The target was the TIR-like protein DUF1863 from Cyclobacteriaceae.

Target sequence: MHTNNTCLIMTNEIHKRRNFFISYHHKSNFHFLKELRNRLNDGHLKDYGFKELDLAENSKFAIAKIIQYRIWASSVTVVLVGEQTGMSKWVDWEIWYSLQNLKAKGPAKRRFKPKGLLALFLPGSNHTIPQRLQGNLNSGYAIQLNWENLDKEFYTSLEKAAQNRTMTHLIQSQNKPRINPQDTWGKLKNLF

Starting nanobody, numbered sequentially along the chain: DVQLVESGGGLVQPGGSLRLSCVASGFTFSDYVVGWVRQAPGKGLEWVSDILPDGDTDYADSVKGRFAISRDNAKNTLYLQMNRLKPEDTAVYYCARHSPLGPPLDDDDYDIAGQGTQVTVSS

Folding the sequences together gives this model.
């Protein structure tokens, strides 16, 4: 069962629920996060990037674990690209983590598969694009969406980003992230 | 109270099929990654399959192509369709909820499991 890639109201579409994580520079872009949620809370998709009511009061370790779960439980990471987004070490780490392809070596042997990337460019002309995101825009792995096209193209762009997950050869993630908030390197070394 | 209740196990011949069900209560089922683990006699727990909130699935290599996990979020129910069963699939099957505190980087990441349902594949 599959949607025909158009607006739910405008088609008799059948679609599966699509979960996404929102990566953004909190200080400068929180206003846009709230506006995005207002436009998208039509009942069909869930934004897992918002359910961190406790994150401001948790240790860096606990915050990183919660973020890792939310990315893992999503099909796509949506990056809000504003004026300071390219300078955010947390956004860089969230993009890097979203692109990992890991298999646990323990008895479970679960896999973390790469997530789709959707770059949502916020209003304004002074965007700073995370280098890791730019590399994936250049390769075609990440999907670009401008804010003015949000209402018409968000769900289609989200689905395209999710579909790109099968094109792992396009992923650009060579450099280590600029931070390691919870000894993620230690755990990843154990998986390699 | 958070609960997971499995059903649908039984005795089946090699090559047969079974469908397991797991009814969840006490939490927002649609928000969680859920899955199946199993324990063969005298063995440790073995991961079988996970299904993400949006329906994306993953399987252990030993069951891929034979088992199909699914969920019905409206009914708070998780399913495991098991086809072409082998004697090696004999185990107690547990429905489990993944902890929301981290990805599955080790085997202790489930925080709730049911009582289990026995599957026996024997001629």
């Amino acid at each position: 069962m599959h949607t025909n890639n158009t607006c739910l109201i405008m088609t008799n579409e059948i679609h599966k629920r699509r979960n996404f994580f929102i990566s953004y520079h909190h200080k400068s872009n929180f206003h846009f996060l709230k506006e995005l949620r207002n436009r998208l809370n039509d009942g069909h998709l869930k934004d897992y990037g918002f359910k961190e009511l406790d994150l401001a009061e948790n240790s860096k370790f606990a915050i990183a674990k919660i973020i890792q779960y939310r990315i893992w439980a999503s099909s796509v990471t949506v990056v809000l690209v504003g004026e300071q987004t390219g300078m955010s070490k947390w956004v860089d780490w969230e993009i890097w983590y979203s692109l990992q392809n890991l298999k646990a070596k323990g008895p479970a042997k679960r896999r973390f598969k790469p997530k789709g990337l959707l770059a949502l460019f916020l209003p304004g002309s002074n965007h700073t694009i995370p280098q890791r995101l730019q590399g994936n825009l250049n390769s075609g792995y990440a999907i670009q969406l401008n804010w003015e096209n949000l209402d018409k193209e968000f769900y289609t762009s989200l689905e395209k980003a999710a579909q790109n997950r099968t094109m792992t050869h396009l992923i650009q993630s060579q450099n280590k992230p600029r931070i390691n908030p919870q000894d993620t390197w230690g755990k990843l070394k154990n998986l390699f | 109270d958070v609960q997971l209740v499995e059903s649908g196990g039984g005795l089946v011949q090699p090559g047969g099929s079974l469908r397991l069900s797991c009814v969840a209560s006490g939490f927002t089922f649609s928000d969680y990654v859920v899955g199946w683990v199993r324990q063969a006699p005298g063995k440790g727990l073995e991961w079988v399959s996970d299904i993400l909130p949006d329906g994306d699935t993953d399987y252990a290599d030993s069951v891929k192509g034979r088992f199909a996990i699914s969920r019905d979020n409206a009914k708070n129910t998780l399913y495991l369709q098991m086809n072409r069963l082998k004697p090696e699939d004999t185990a107690v099957y547990y429905c489990a909820r993944h902890s929301p505190l981290g990805p599955p980087l080790d085997d202790d990441d489930y925080d709730i499991a049911g009582q289990g349902t026995q599957v026996t594949v024997s001629s």

All structures and binding changes described here were computed predictions, not experimental observations.

## Trial 1: Leu105→Phe

The binder substitution Leu105→Phe was predicted to impair binding. Leu105 had only grazed target Ala104, Lys187 and Leu191, and the variant could not be placed reliably on the target, so no new contacts were available to explain the loss. The starting design remained the parent, the design on which the next substitution was made.

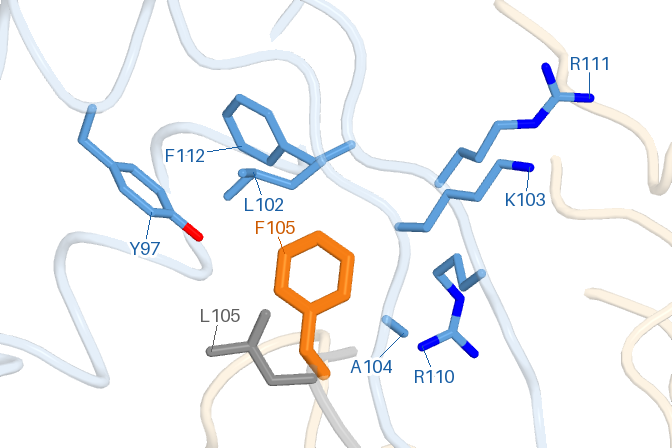
Leu105→Phe with target Tyr97, Leu102, Ala104 and Phe112, showing the old side chain in gray, the new one in orange and target residues in blue. Dashes in these pictures mark polar contacts in a single prediction; the discussion ignores those that don't recur across predictions.

## Trial 2: Val33→Leu

Val33→Leu was predicted to impair binding and was discarded. Val33 had made a backbone hydrogen bond to target Tyr69 and nestled against Tyr69, Trp72 and Ala73 on a target helix. The variant had no dependable binding pose, suggesting that this site had little room for a longer, differently branched side chain.

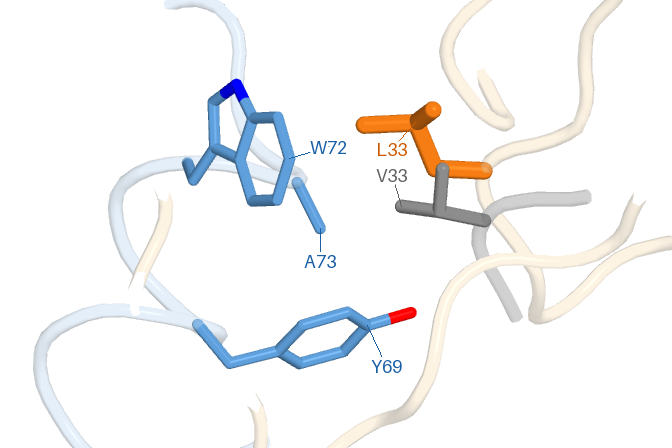
Val33→Leu beside target Tyr69, Trp72 and Ala73.

## Trial 3: Tyr32→Asn

Tyr32→Asn was predicted to improve binding greatly, and the variant became the parent. Both the aromatic ring and the small amide made only marginal contact with target Tyr69. Elsewhere, binder Asp31 gained packing against target Lys46, while binder Leu52 lost it with target Ala73. These modest shifts did not explain so large a gain.

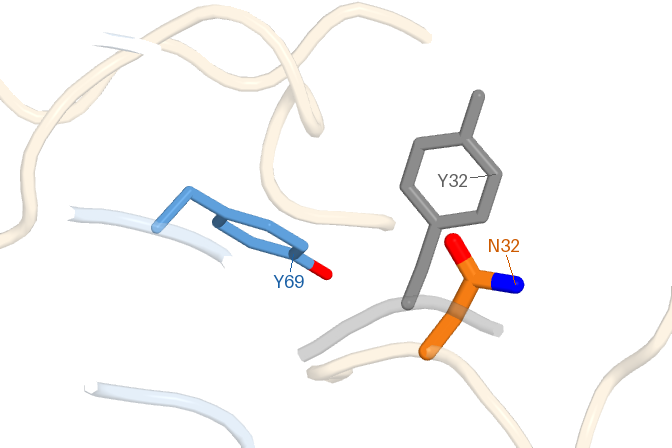
Tyr32→Asn with target Tyr69.

## Trial 4: Asp108→Leu

Asp108→Leu improved predicted binding and was carried forward. Neither side chain touched the target consistently, so direct contacts did not account for the result. Removing a negative charge from the binder's acidic Asp106–Asp109 stretch may have altered the loop's preferred shape.

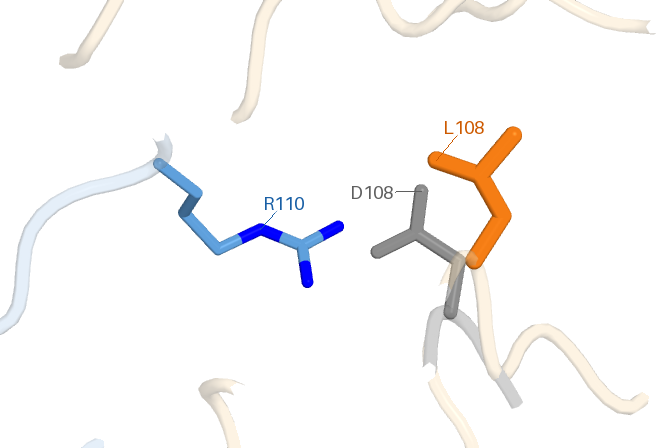
Asp108→Leu with target Arg110.

## Trial 5: Pro100→Ile

Pro100→Ile was predicted to impair binding severely, so proline was kept. Both residues rested against target Tyr69. Binder Leu52 regained target Ala73, and binder His98 and the Asp106 backbone gained hydrogen bonds to target Arg110. However, binder Asp54 lost a salt bridge to target Arg165, and binder Pro103 lost its packing with target Lys65 and Gln68. The rigid proline may have held the loop against the helix.

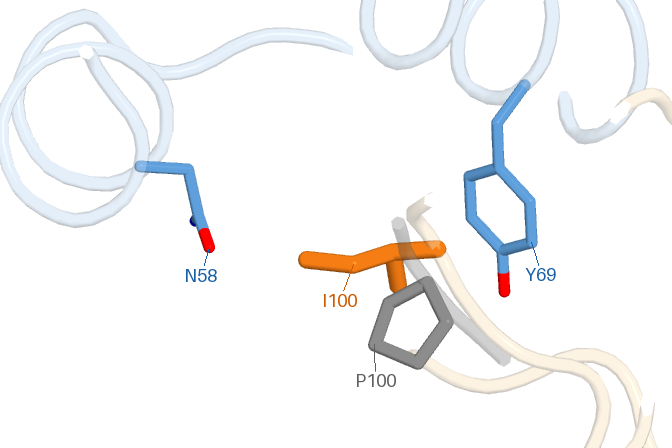
Pro100→Ile with target Asn58 and Tyr69, with the parent superimposed on the variant's pose.

## Trial 6: Thr57→Ala/Leu105→Phe/Asp106→Glu

Together, Thr57→Ala/Leu105→Phe/Asp106→Glu were predicted to improve binding, and all three entered the parent. Leu105 had by now lain against target Leu102, Ala104 and Arg111. Phe105 kept these partners and also reached target Lys103, Arg110 and Phe112, a surface whose hydrophobic groups and long aliphatic stems plausibly suited a broad ring.

Ala57 gave up a faint contact with target Lys113, and Glu106, like the aspartate, only skimmed target Arg110. Binder Ser30 gained a backbone hydrogen bond to target Asn19, binder Asp56 traded a salt bridge with target Arg165 for packing against Lys113, and binder Trp47 lost its packing with target Arg110.

No single substitution could be credited. Since Leu105→Phe alone had been unfavorable in trial 1, any benefit from it presumably depended on the surrounding sequence.

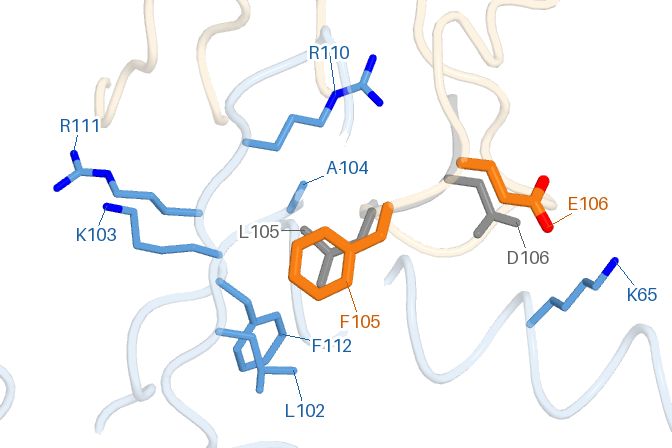
Leu105→Phe/Asp106→Glu with target Lys65, Leu102–Ala104 and Arg110–Phe112.

## Trial 7: Glu106→Gln

Glu106→Gln left predicted binding essentially unchanged and was not adopted. The glutamate had been at the fringe of target Arg110, whereas the neutral glutamine leaned on target Ala104. A negative charge therefore appeared dispensable at this position.

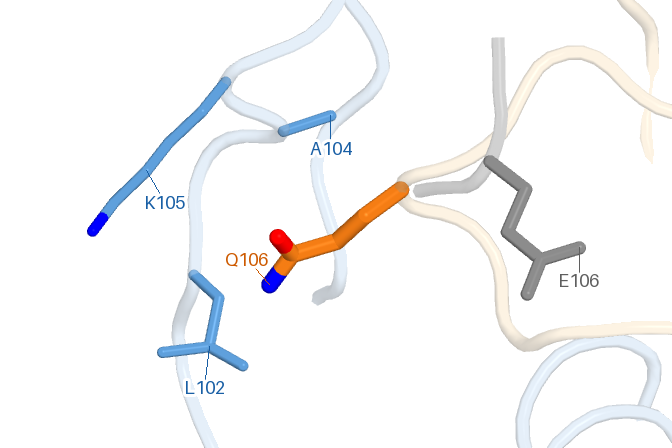
Glu106→Gln with target Leu102, Ala104 and Lys105, with the parent overlaid on the variant's pose.

## Trial 8: Leu52→Tyr/His98→Pro/Ser99→Tyr

The combination Leu52→Tyr/His98→Pro/Ser99→Tyr was predicted to impair binding sharply and was dropped. In the parent, Leu52 and His98 had both pressed against target Trp72, with His98 also engaging target Tyr69 and Ser99 just brushing it. No reliable complex emerged for the variant. Crowding by the tyrosines or a backbone constraint from proline could have been responsible, but their effects were not separated.

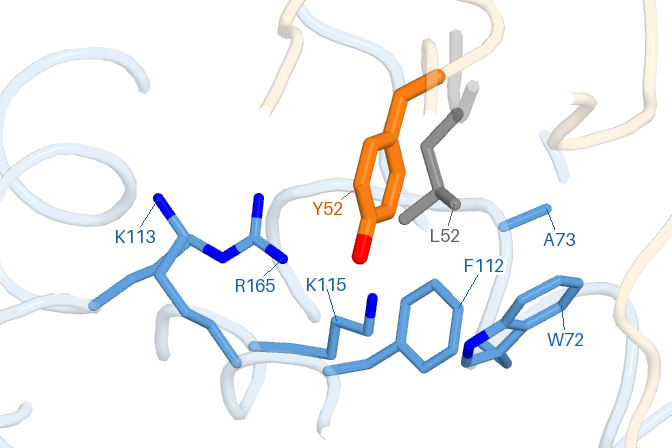
Leu52→Tyr with target Trp72, Ala73, Phe112, Lys113, Lys115 and Arg165.

## Trial 9: Pro103→Val/Pro104→Ile/Leu108→Asp

With Pro103→Val/Pro104→Ile/Leu108→Asp, predicted binding was greatly impaired, and the parent was retained. Val103 kept little of the proline's contact with target Lys65, while Ile104 stayed against target Trp72. Packing was also lost between binder Pro53 and target Asn19, and between binder Phe105 and target Arg110.

Asp108 formed a salt bridge with that arginine, which Leu108 had scarcely reached, yet the new charge pair did not rescue the design. Both the reversal of trial 4 and a more flexible loop may have contributed.

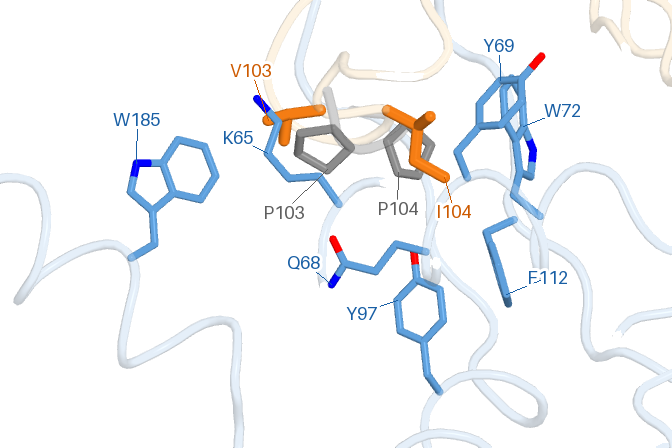
Pro103→Val/Pro104→Ile with target Lys65, Gln68, Tyr69 and Trp72.

## Trial 10: Val33→Leu/Pro104→Leu/Asp107→Leu

Val33→Leu/Pro104→Leu/Asp107→Leu was predicted to impair binding severely and was rejected. Val33 had sat against target Tyr69, Trp72 and Ala73, Pro104 against target Trp72, and Asp107 at the edge of target Arg110. The variant's placement was uncertain. Val33→Leu, unfavorable alone in trial 2, was a likely contributor, although the other substitutions may have added to the loss.

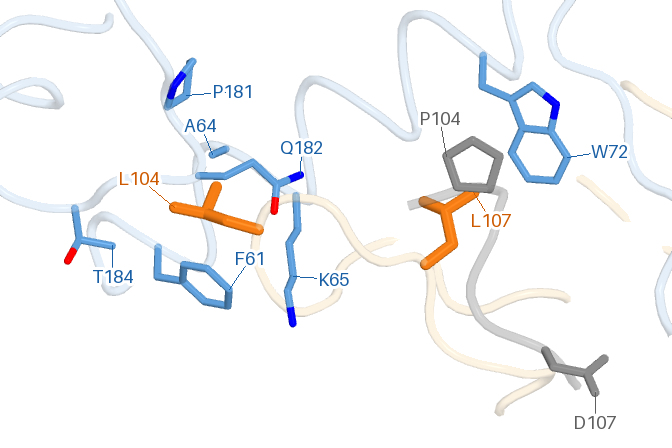
Pro104→Leu/Asp107→Leu with target Phe61, Ala64, Lys65 and Trp72, with the variant superimposed on the parent's pose.

## Trial 11: Asp31→Trp

Asp31→Trp made little difference to predicted binding, and aspartate stayed. Asp31 had hydrogen-bonded to target Asn19 and lain against target Tyr48. Tryptophan lost the hydrogen bond but contacted target His44 as well as Tyr48, so added aromatic packing may have offset the missing polar interaction.

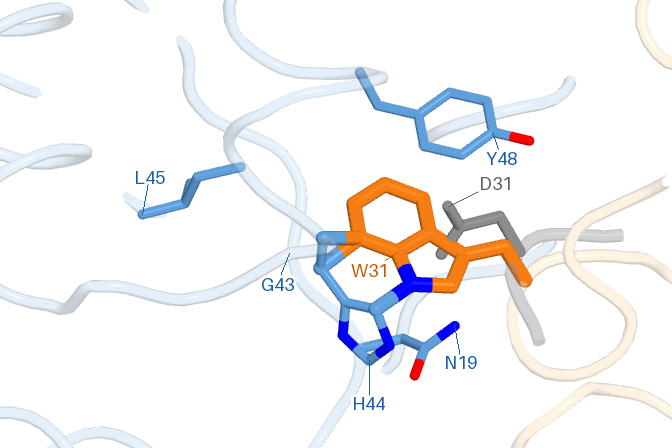
Asp31→Trp with target Asn19, His44 and Tyr48.

## Trial 12: Leu101→Tyr

Predicted binding was about the same after Leu101→Tyr, which was not kept. Either side chain lay against target Ile66, although binder Pro53 lost its packing with target Asn19 in the variant. This hydrophobic spot seemed to accept an aliphatic or an aromatic partner without rewarding extra size.

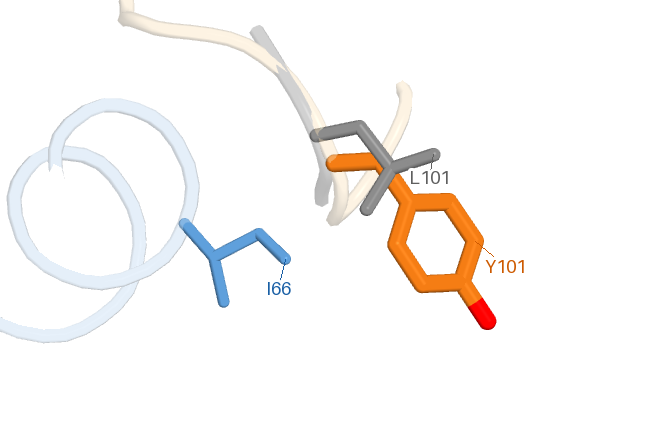
Leu101→Tyr beside target Ile66.

## Trial 13: Pro104→Val

Pro104→Val was predicted to be roughly neutral for binding, leaving the parent in place. Valine preserved the contact with target Trp72 and added target Gln68, while binder Phe105 lost its packing with target Lys103. A compact nonpolar side chain appeared sufficient here, even without the proline ring.

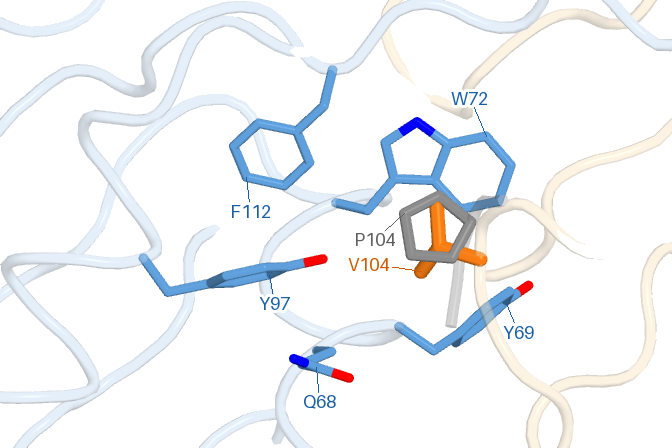
Pro104→Val with target Gln68, Tyr69, Trp72, Tyr97 and Phe112.

## Trial 14: His98→Thr/Gly102→Ala/Phe105→Tyr

His98→Thr/Gly102→Ala/Phe105→Tyr was predicted to impair binding greatly and was set aside. The binder shifted on the target. Thr98 kept target Trp72 but exchanged Tyr69 for packing and a hydrogen bond with Arg110, and Ala102 lost the glycine's slight contact with target Lys65. Tyr105 met target Tyr97 and Leu102, abandoning the rest of the loop surface that phenylalanine had covered.

Binder Asp31 gained a salt bridge to target Lys46, and binder Asp54 left target Arg165 for Arg18 and the Asn19 backbone. Binder Ser30 and Leu52 lost their respective contacts with target Asn19 and Trp72. The tyrosine hydroxyl may have fitted poorly in the phenylalanine's site, but this trial did not isolate it.

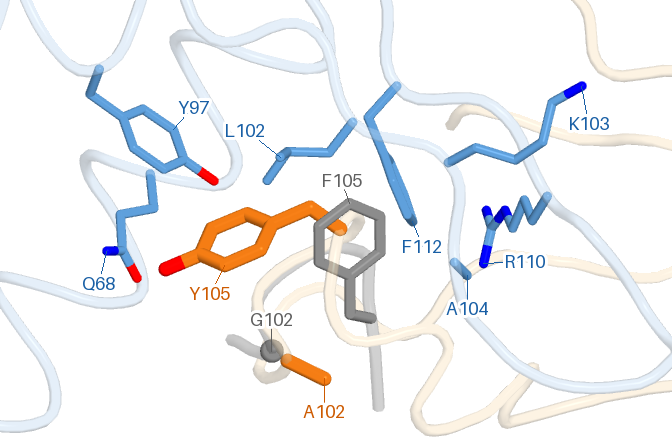
Gly102→Ala/Phe105→Tyr with target Gln68, Tyr97, Leu102–Ala104, Arg110 and Phe112.

## Trial 15: Ser30→Leu/Val33→Trp/Pro103→His

Ser30→Leu/Val33→Trp/Pro103→His strongly impaired predicted binding and was not carried forward. Ser30 and Val33 had made backbone hydrogen bonds to target Asn19 and Tyr69, respectively, and Pro103 had rested on target Lys65. The variant yielded no trustworthy pose. Crowding by tryptophan at binder position 33 would agree with the earlier leucine results, though the other substitutions could also have mattered.

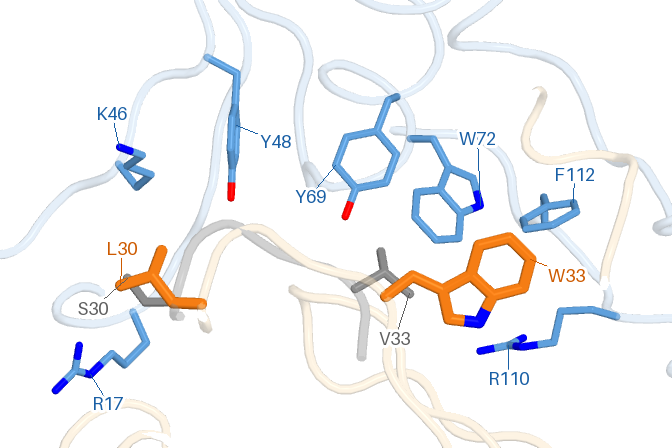
Ser30→Leu/Val33→Trp with target Lys46, Tyr48, Tyr69 and Trp72.

## Trial 16: Asp50→Asn/Asp54→Arg/Phe105→Trp

Asp50→Asn/Asp54→Arg/Phe105→Trp was predicted to impair binding severely, so the parent stood. Asp50 had formed a salt bridge with target Arg110, and Asp54 a salt bridge with target Arg165 and a hydrogen bond with Ser75. Binder Phe105 had covered the target loop around Leu102 and Phe112. The variant could not be positioned with confidence. Neutralizing one acid and reversing the other's charge probably suited this basic surface poorly, and tryptophan may have been too bulky.

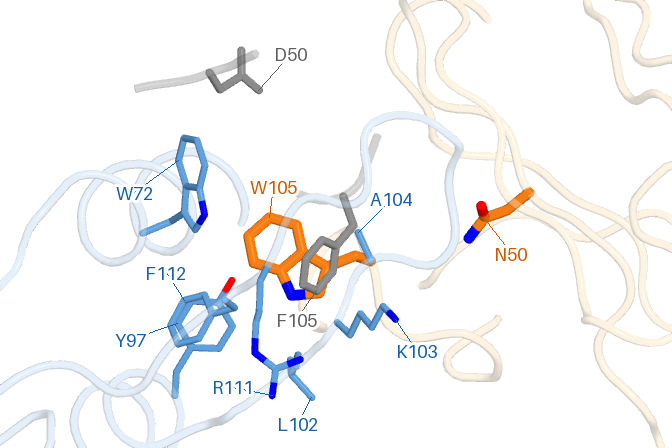
Asp50→Asn/Phe105→Trp with target Trp72, Tyr97, Leu102–Ala104, Arg111 and Phe112.

## Trial 17: Asp107→Val

Asp107→Val had no appreciable effect on predicted binding and was not retained. The aspartate had made only glancing contact with target Arg110, whereas valine settled against target Ala108. As at binder position 106, exchanging a loosely engaged acid for a small packing contact brought no clear advantage.

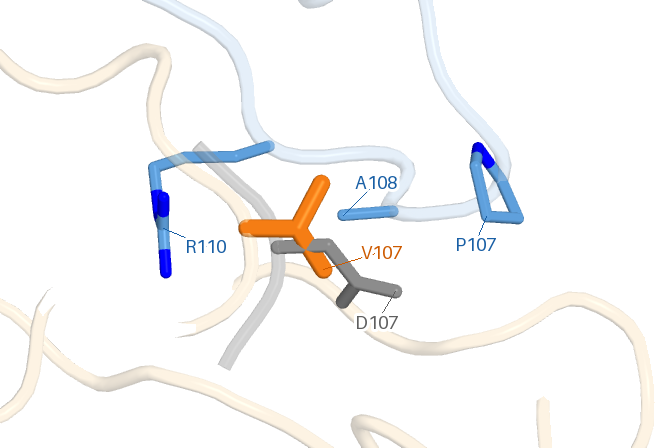
Asp107→Val with target Pro107, Ala108 and Arg110.

## Final design

The best design was the parent established in trial 6, carrying Tyr32→Asn/Thr57→Ala/Leu105→Phe/Asp106→Glu/Asp108→Leu. Its interface was modelled with confidence, and these substitutions together were predicted to improve binding greatly over the starting nanobody.

Final sequence: DVQLVESGGGLVQPGGSLRLSCVASGFTFSDNVVGWVRQAPGKGLEWVSDILPDGDADYADSVKGRFAISRDNAKNTLYLQMNRLKPEDTAVYYCARHSPLGPPFEDLDYDIAGQGTQVTVSS

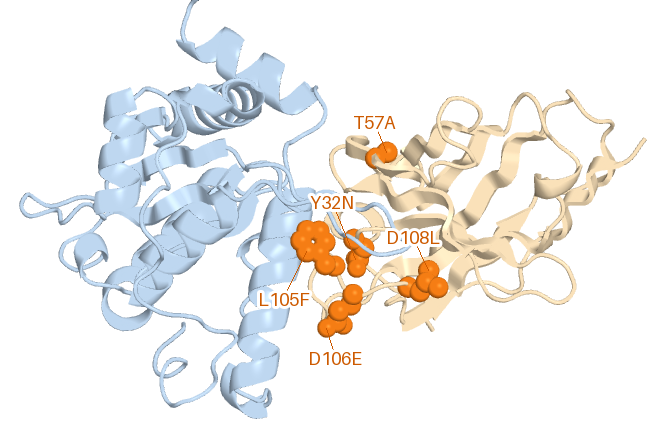
The final complex, with the target in pale blue, the binder in pale orange and side chains that differ from the start as orange spheres.

## What the predictions favored

Against the target helix bearing Tyr69, Trp72 and Ala73, the predictions favored a close, largely nonpolar fit from binder Val33, Leu52, His98 and Pro100. Binder Leu101, Pro103 and Pro104 extended this surface, with tyrosine tolerated at 101 and valine at 104. On the target loop around Leu102 and Phe112, binder Phe105 packed broadly, although it was favored only alongside other substitutions.

The target's basic residues were matched by well-placed acids: binder Asp50, Asp54 and Asp56 paired with target Arg110, Arg165 and Lys113, respectively. Binder Trp47, Asp58 and Tyr110 also held the target's Ala108–Arg111 segment. Acids were individually dispensable at binder positions 31, 106 and 107, and asparagine at 32 and leucine at 108 were preferred despite little direct contact.

The predictions argued against enlarging binder Val33 or exchanging Pro100 for isoleucine. Less certainly, because the substitutions came in groups, they also disfavored removing the binder's acids at 50 and 54, replacing Leu52, His98 or Pro103, and putting a more polar or larger ring in place of Phe105.